Scientist: A loop tryptophan marks this site, offering its backbone to a binder arginine. The target is a colicin E5 ribonuclease domain-containing protein from Enterobacterales: MNGRGWSEQDVKDTVAHGPKGKSVDKRSPKKTPPDYLGRNDTATVYGKPGEYVVVNDRTGEVVQVSDKKDPEWVDDSRIQWEKK

The starting design is a 63-residue minibinder: GPPPRTPDEAAARWDRENGFTPELKDYLREKFGLSEVETIATVAAVSLAVRRARGYPLENEPN

Here is the predicted structure of the unmutated complex.
Amino acid sequence: MNGRGWSEQDVKDTVAHGPKGKSVDKRSPKKTPPDYLGRNDTATVYGKPGEYVVVNDRTGEVVQVSDKKDPEWVDDSRIQWEKK
Amino acid sequence: GPPPRTPDEAAARWDRENGFTPELKDYLREKFGLSEVETIATVAAVSLAVRRARGYPLENEPN
Repeated sequence: MNGRGWSEQDVKDTVAHGPKGKSVDKRSPKKTPPDYLGRNDTATVYGKPGEYVVVNDRTGEVVQVSDKKDPEWVDDSRIQWEKK
Repeated sequence: GPPPRTPDEAAARWDRENGFTPELKDYLREKFGLSEVETIATVAAVSLAVRRARGYPLENEPN
């Protein structure tokens, strides 16, 4: 079921470390059940390259998780990682 | 407006009007005492859990 290595607790722990970058949620309607309206929103990235969760700022939905089991995972090109 | 009469009506209204909005975040904080971080973390985890329960969508889809 979880082919990318993320439990619900992993997501909570990762978010708890605070935001690490910015992205967007531009999902097409077919990818937004149950409303099927699509998205056009800003998003926040939690985690680090190759091991991250993208969360829609308006809806709170998980938009994307990286595949933690894939050493060749390429981060979504829309992610802008922040340094503080 | 009038309250919903059935669970299905409540869910449909909620989906149309209130998704995860600033108003919902404020409600959870006020009602349950969650910090902002706890609220974000909780909603994200529930979002993942619901996807798995409802049809197991692939999280590798681009935004």

Colleague: The structures are predicted, and every binding outcome is computed from their interfaces rather than measured.

Scientist: Might swapping the binder's Ala44 to Ser and Arg51 to Asp weaken binding?

Colleague: Yes, far poorer binding is expected. In helix 3, Ala44 grazes the target's Val11, Val55, Gly60 and Val62, while Arg51 hydrogen-bonds to that last valine's backbone. The variant cannot be placed reliably. A hydroxyl may suit this greasy patch poorly, and aspartate cannot donate arginine's bond.

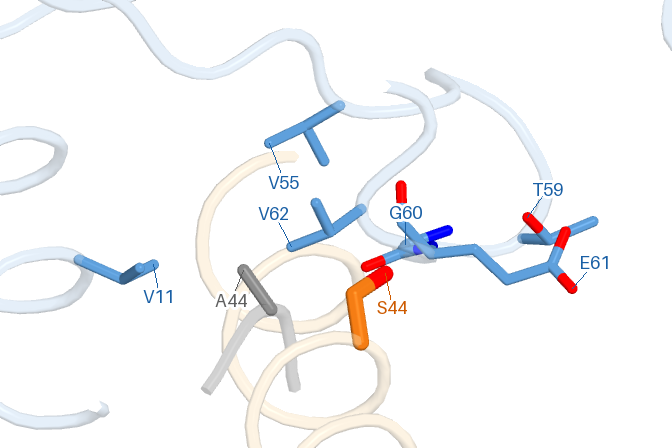
Ala44 to Ser on the earlier pose, old side chain gray and new orange, with target residues including Val11, Val55 and Val62 blue. The close-ups each come from a single predicted structure, whose polar contacts are dashed; only those that persist from model to model count as bonds in the text.

Scientist: I need to at least match the starting design. Does Lys25 to Leu with Thr39 to Ala clear that bar?

Colleague: No, it is predicted to fall far short, with no dependable binding arrangement. Lys25, in helix 2, hydrogen-bonds to the backbone of target Asp57, which leucine's side chain cannot do. Thr39, in helix 3, has no lasting contact, though its swap could also matter.

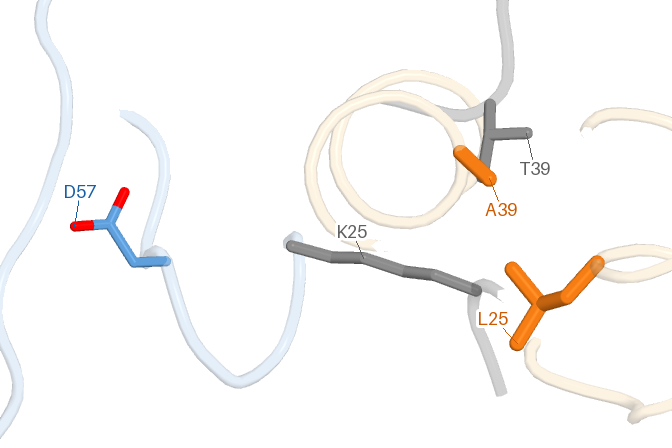
Lys25 to Leu and Thr39 to Ala on the earlier pose, with target Asp57.

Scientist: Would Asp15 to Pro with Glu61 to Asp disrupt binding?

Colleague: No, predicted binding improves greatly, making this the best design so far. In the binder's tail, Glu61 only skims the target, whereas Asp61 makes a backbone hydrogen bond to target Lys31 and a salt bridge with Arg78, despite nearby Asp76. Pro15, in helix 1, makes no regular contact, but binder Asp8 now pairs with target Lys12. Either swap could be responsible, and both carry forward.

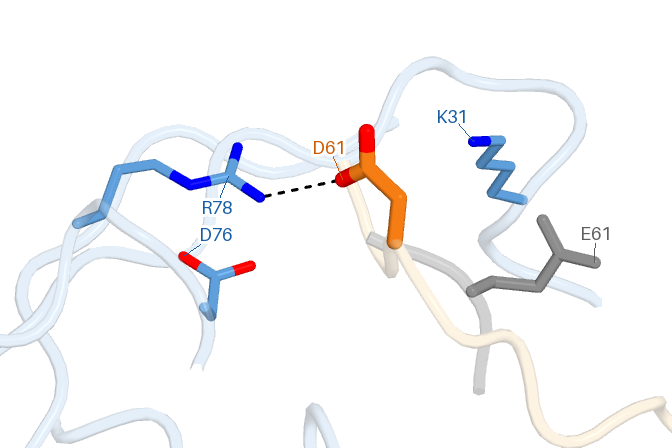
Glu61 to Asp, with target Lys31, Asp76 and Arg78.

Scientist: Say what Asp8 to Leu with Leu48 to Val does to the interaction.

Colleague: It loosens the modelled interaction greatly. Leu8, in helix 1, loses the salt bridge to target Lys12. In helix 3, Leu48 rests against target Val65, while the shorter valine meets Val62 instead. Valine also favors helices less, which may contribute.

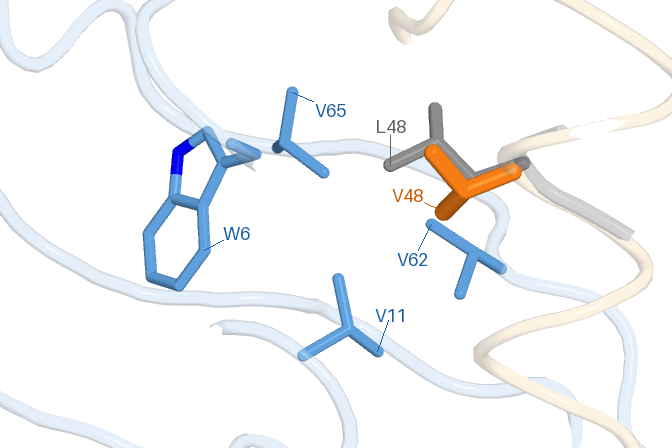
Leu48 to Val, with target Trp6, Val11, Val62 and Val65.

Scientist: Might Asp8 to Tyr with Pro62 to Asp bind more poorly?

Colleague: No, similar binding is expected, and neither swap is kept. Tyr8 trades the salt bridge for packing and a hydrogen bond with target Glu8, perhaps a fair exchange. In the tail, Asp62 gives up proline's packing against target Val63 and Gln64.

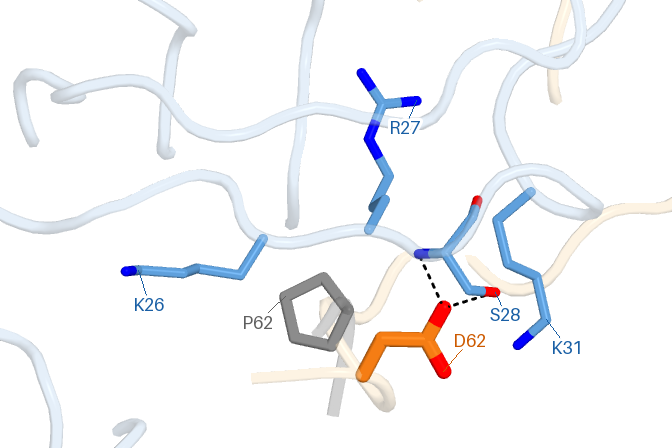
Pro62 to Asp on the new pose, with target Lys26, Arg27 and Lys31.

Scientist: Does Asn60 to Ala with Pro62 to Asp measure up to the best design so far?

Colleague: Yes, it is predicted to match it, without replacing it. Ala60 loses hydrogen bonds to target Arg4 and Gln64 and contact with Trp73, and Asp62 again sits loosely. Binder Pro57 settles against target Lys31 and Pro33, so the tail may compensate.

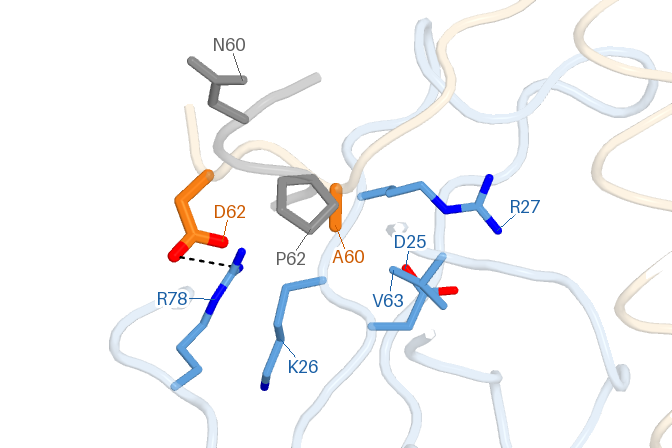
Asn60 to Ala and Pro62 to Asp on the new pose, with target Lys26, Val63 and Arg78.

Scientist: Would Ile40 to Trp with Asn63 to Arg disrupt binding?

Colleague: Yes, predicted binding weakens. Ile40, in helix 3, lies against target Val15, while the bulky tryptophan meets Val55, Asp57 and Gly60. At the binder's tip, Arg63 gains a salt bridge with target Asp76 but loses asparagine's hydrogen bonds to Lys26, Arg27 and Lys31. The new contacts apparently do not repay the old.

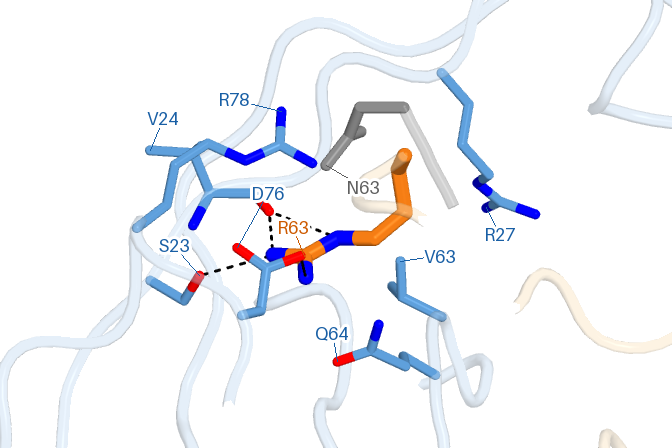
Asn63 to Arg, with target Ser23, Arg27, Asp76 and Arg78.

Scientist: What does Ala45 to Tyr with Pro62 to Glu do to the interaction?

Colleague: It is computed to loosen sharply. Tyr45, in helix 3, touches target Glu8, Val11 and Lys12 just as alanine does, while Glu62 loses proline's packing. Since an acid at 62 is tolerated in other variants, the large ring is the likelier cause, though the contacts do not establish that.

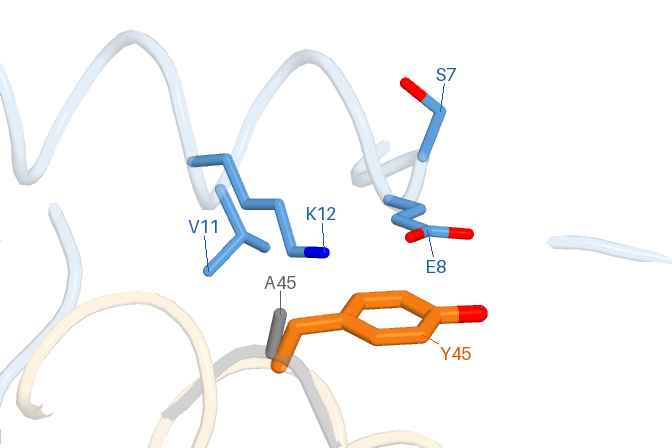
Ala45 to Tyr, with target Glu8, Val11 and Lys12.

Scientist: Might Tyr56 to Leu with Asp61 to Glu bind more poorly?

Colleague: No, predicted binding is similar, and the best design so far stands. In the tail, Leu56 keeps tyrosine's contact with target Pro33. Glu61 forms its salt bridge with target Lys31 instead of Arg78, suggesting either acid can serve this basic patch.

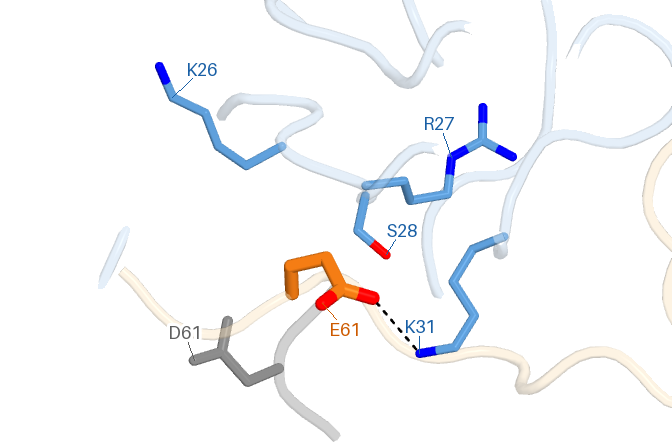
Asp61 to Glu on the new pose, with target Lys26, Arg27 and Lys31.

Scientist: Does Ala44 to Lys with Asn63 to Trp at least equal the best design so far?

Colleague: No, it falls short in the prediction, and the binder sits differently. Lys44 only brushes target Thr59 and Gly60, away from the valines, and Trp63 loses asparagine's hydrogen bonds. Either side chain may be too large for the earlier arrangement.

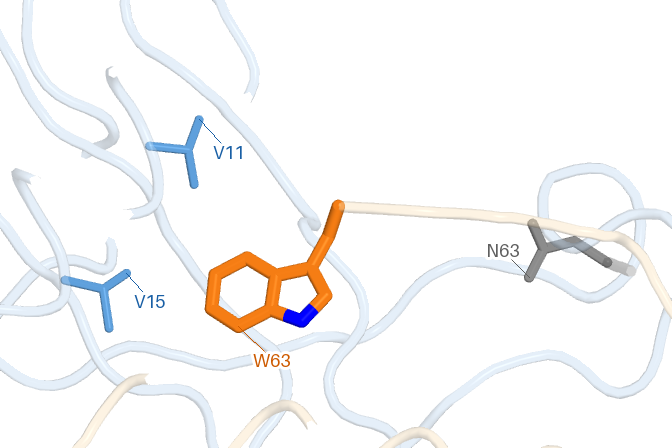
Asn63 to Trp on the new pose, with target Val11 and Val15.

Scientist: Would Tyr56 to Phe with Glu59 to Lys disrupt binding?

Colleague: No, modelled binding looks undisturbed, though neither swap is kept. Phe56 still leans on target Pro33, so the hydroxyl seems dispensable. Further along the tail, Lys59 loses a backbone hydrogen bond to target Arg4 at little apparent cost.

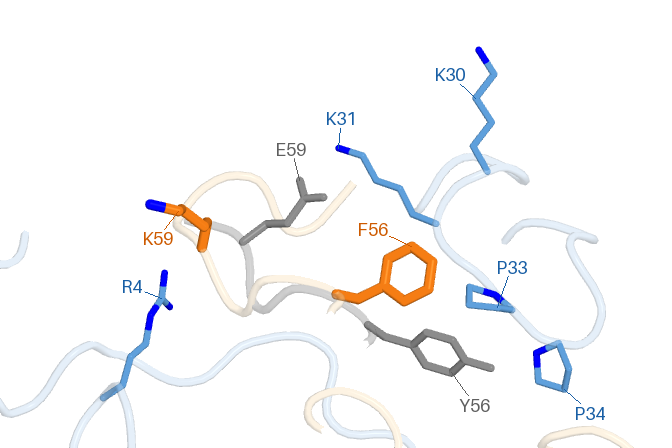
Tyr56 to Phe and Glu59 to Lys, with target Arg4 and Pro33.

Scientist: Say what Asp8 to Glu with Val43 to His does.

Colleague: It loosens the predicted interaction. Binder Glu8 retains the bridge to target Lys12. His43, in helix 3, covers target Gly60 as valine does and adds a hydrogen bond to Thr59's backbone, but binder Lys25 loses its bond to target Asp57. Histidine may unsettle the fit against that loop.

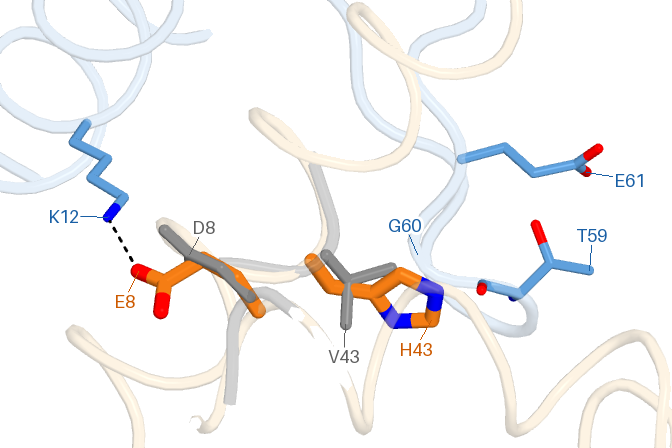
Asp8 to Glu and Val43 to His, with target Lys12, Thr59 and Gly60.

Scientist: Might Lys25 to Leu with Asn63 to Asp bind more poorly?

Colleague: Yes, much poorer binding is expected. Leu25 loses the bond to target Asp57, Asp63 keeps only a faint contact with target Lys31, and the binder shifts. Both swaps remove side-chain hydrogen-bond donors, which plausibly leaves target backbone carbonyls without partners.

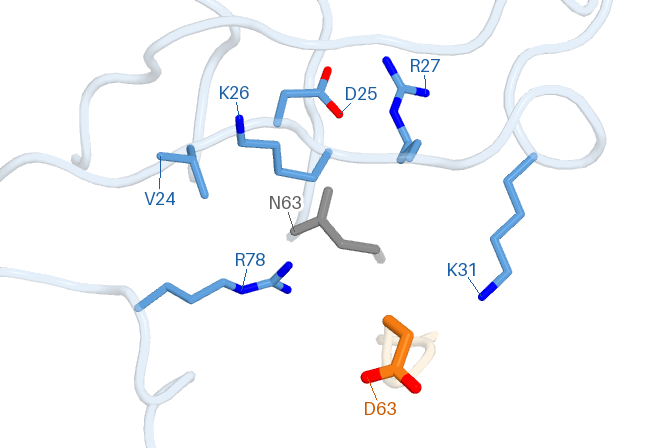
Asn63 to Asp, with target Lys26, Arg27 and Lys31.

Scientist: Is Asp8 to Ala with Lys25 to Arg at least as good as the best design so far?

Colleague: No, its predicted binding is weaker. Arg25 preserves the bond to target Asp57's backbone, while Ala8 loses the salt bridge and, unlike tyrosine, offers nothing in return. That may explain the drop, though arginine could have its own cost.

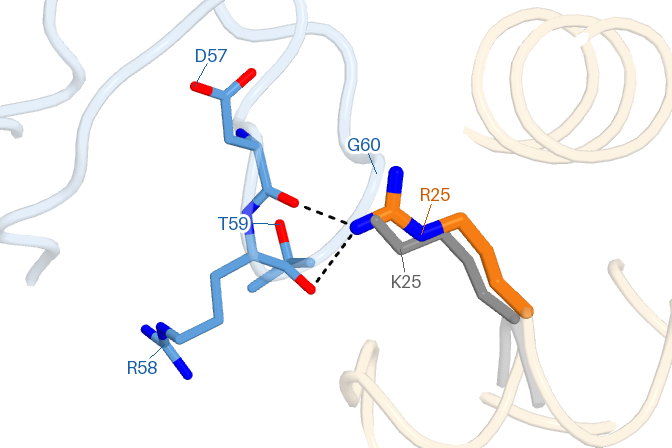
Lys25 to Arg, with target Asp57 through Gly60.

Scientist: Would swapping the binder's Pro15 to Ala and Lys31 to Arg disrupt binding?

Colleague: No, it enhances predicted binding, and both swaps join the best design so far. Neither position holds the target before or after, so the effect seems indirect. Alanine may steady helix 1 better than proline, but Arg31 in helix 2 could also help. Elsewhere, binder Asp61 gains a salt bridge with target Lys31, and binder Leu58 meets target Val65.

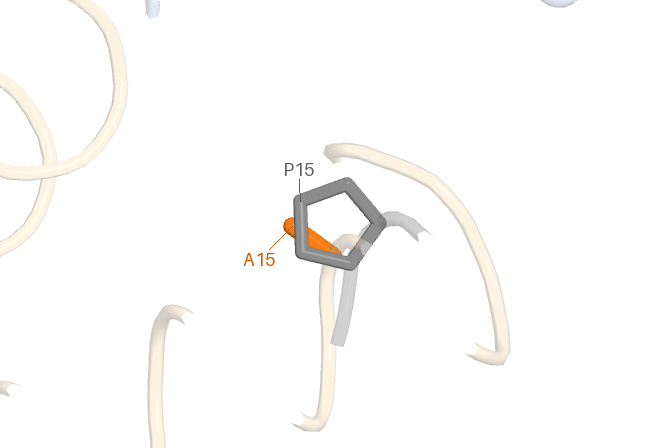
Pro15 to Ala, with no target residue near enough to draw.

Scientist: What does Phe20 to Asn with Ala44 to Glu do to the interaction?

Colleague: It is predicted to loosen severely, leaving the binder's placement uncertain. Phe20, in a loop, lies against target Glu61, and asparagine offers less packing surface. Glu44 would bring bulk and charge to the target's valine patch. Either could be to blame.

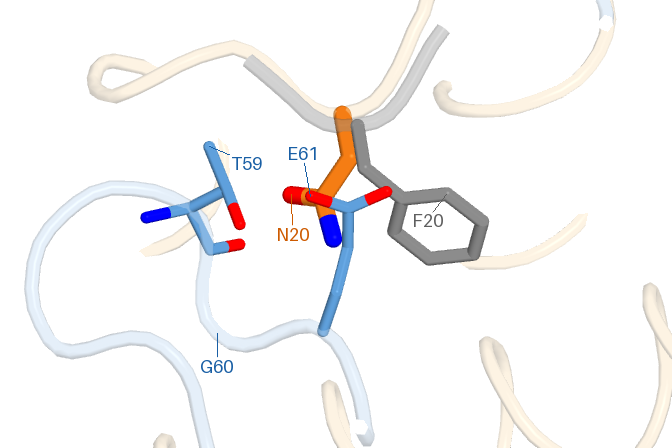
Phe20 to Asn on the earlier pose, with target Thr59, Gly60 and Glu61.

Scientist: Which design comes out best overall?

Colleague: The one carrying Asp15 to Ala, Lys31 to Arg and Glu61 to Asp. It has a confidently modelled interface and is predicted to bind far better than the start: GPPPRTPDEAAARWARENGFTPELKDYLRERFGLSEVETIATVAAVSLAVRRARGYPLENDPN

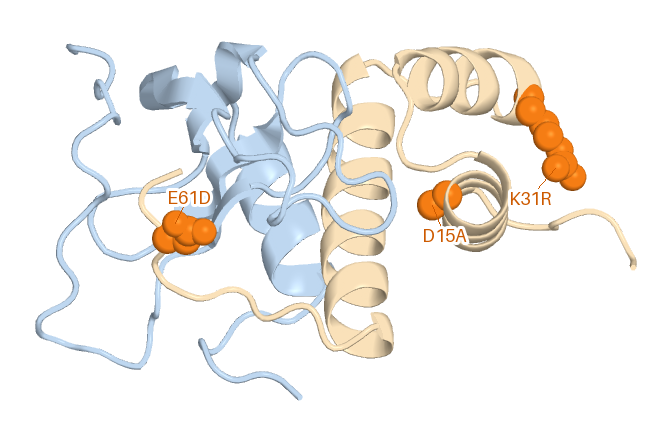
The final complex, target pale blue and binder pale orange, with side chains that differ from the start as orange spheres.

Scientist: So what does this target want from a binder?

Colleague: The swaps come in pairs, so lessons about single positions are inferences. The predictions favor a close-fitting helix 3, with aliphatic Ile40, Val43 and Leu48 and small alanines at 41, 44 and 45 facing a valine-rich surface. They favor hydrogen-bond donors for the target's backbone, as at binder Lys25, Ser47, Arg51 and Arg52, along with Phe20 for packing and a residue at 8 that engages target Lys12 or Glu8.

In the tail, they favor a hydrophobic side chain at 56, an acid at 61 and asparagine at 63, with more latitude at 59, 60 and 62. They argue against bulk at 40, 43 or 45, polar or charged residues at 44, and removing the donors at 25, 51 or 63.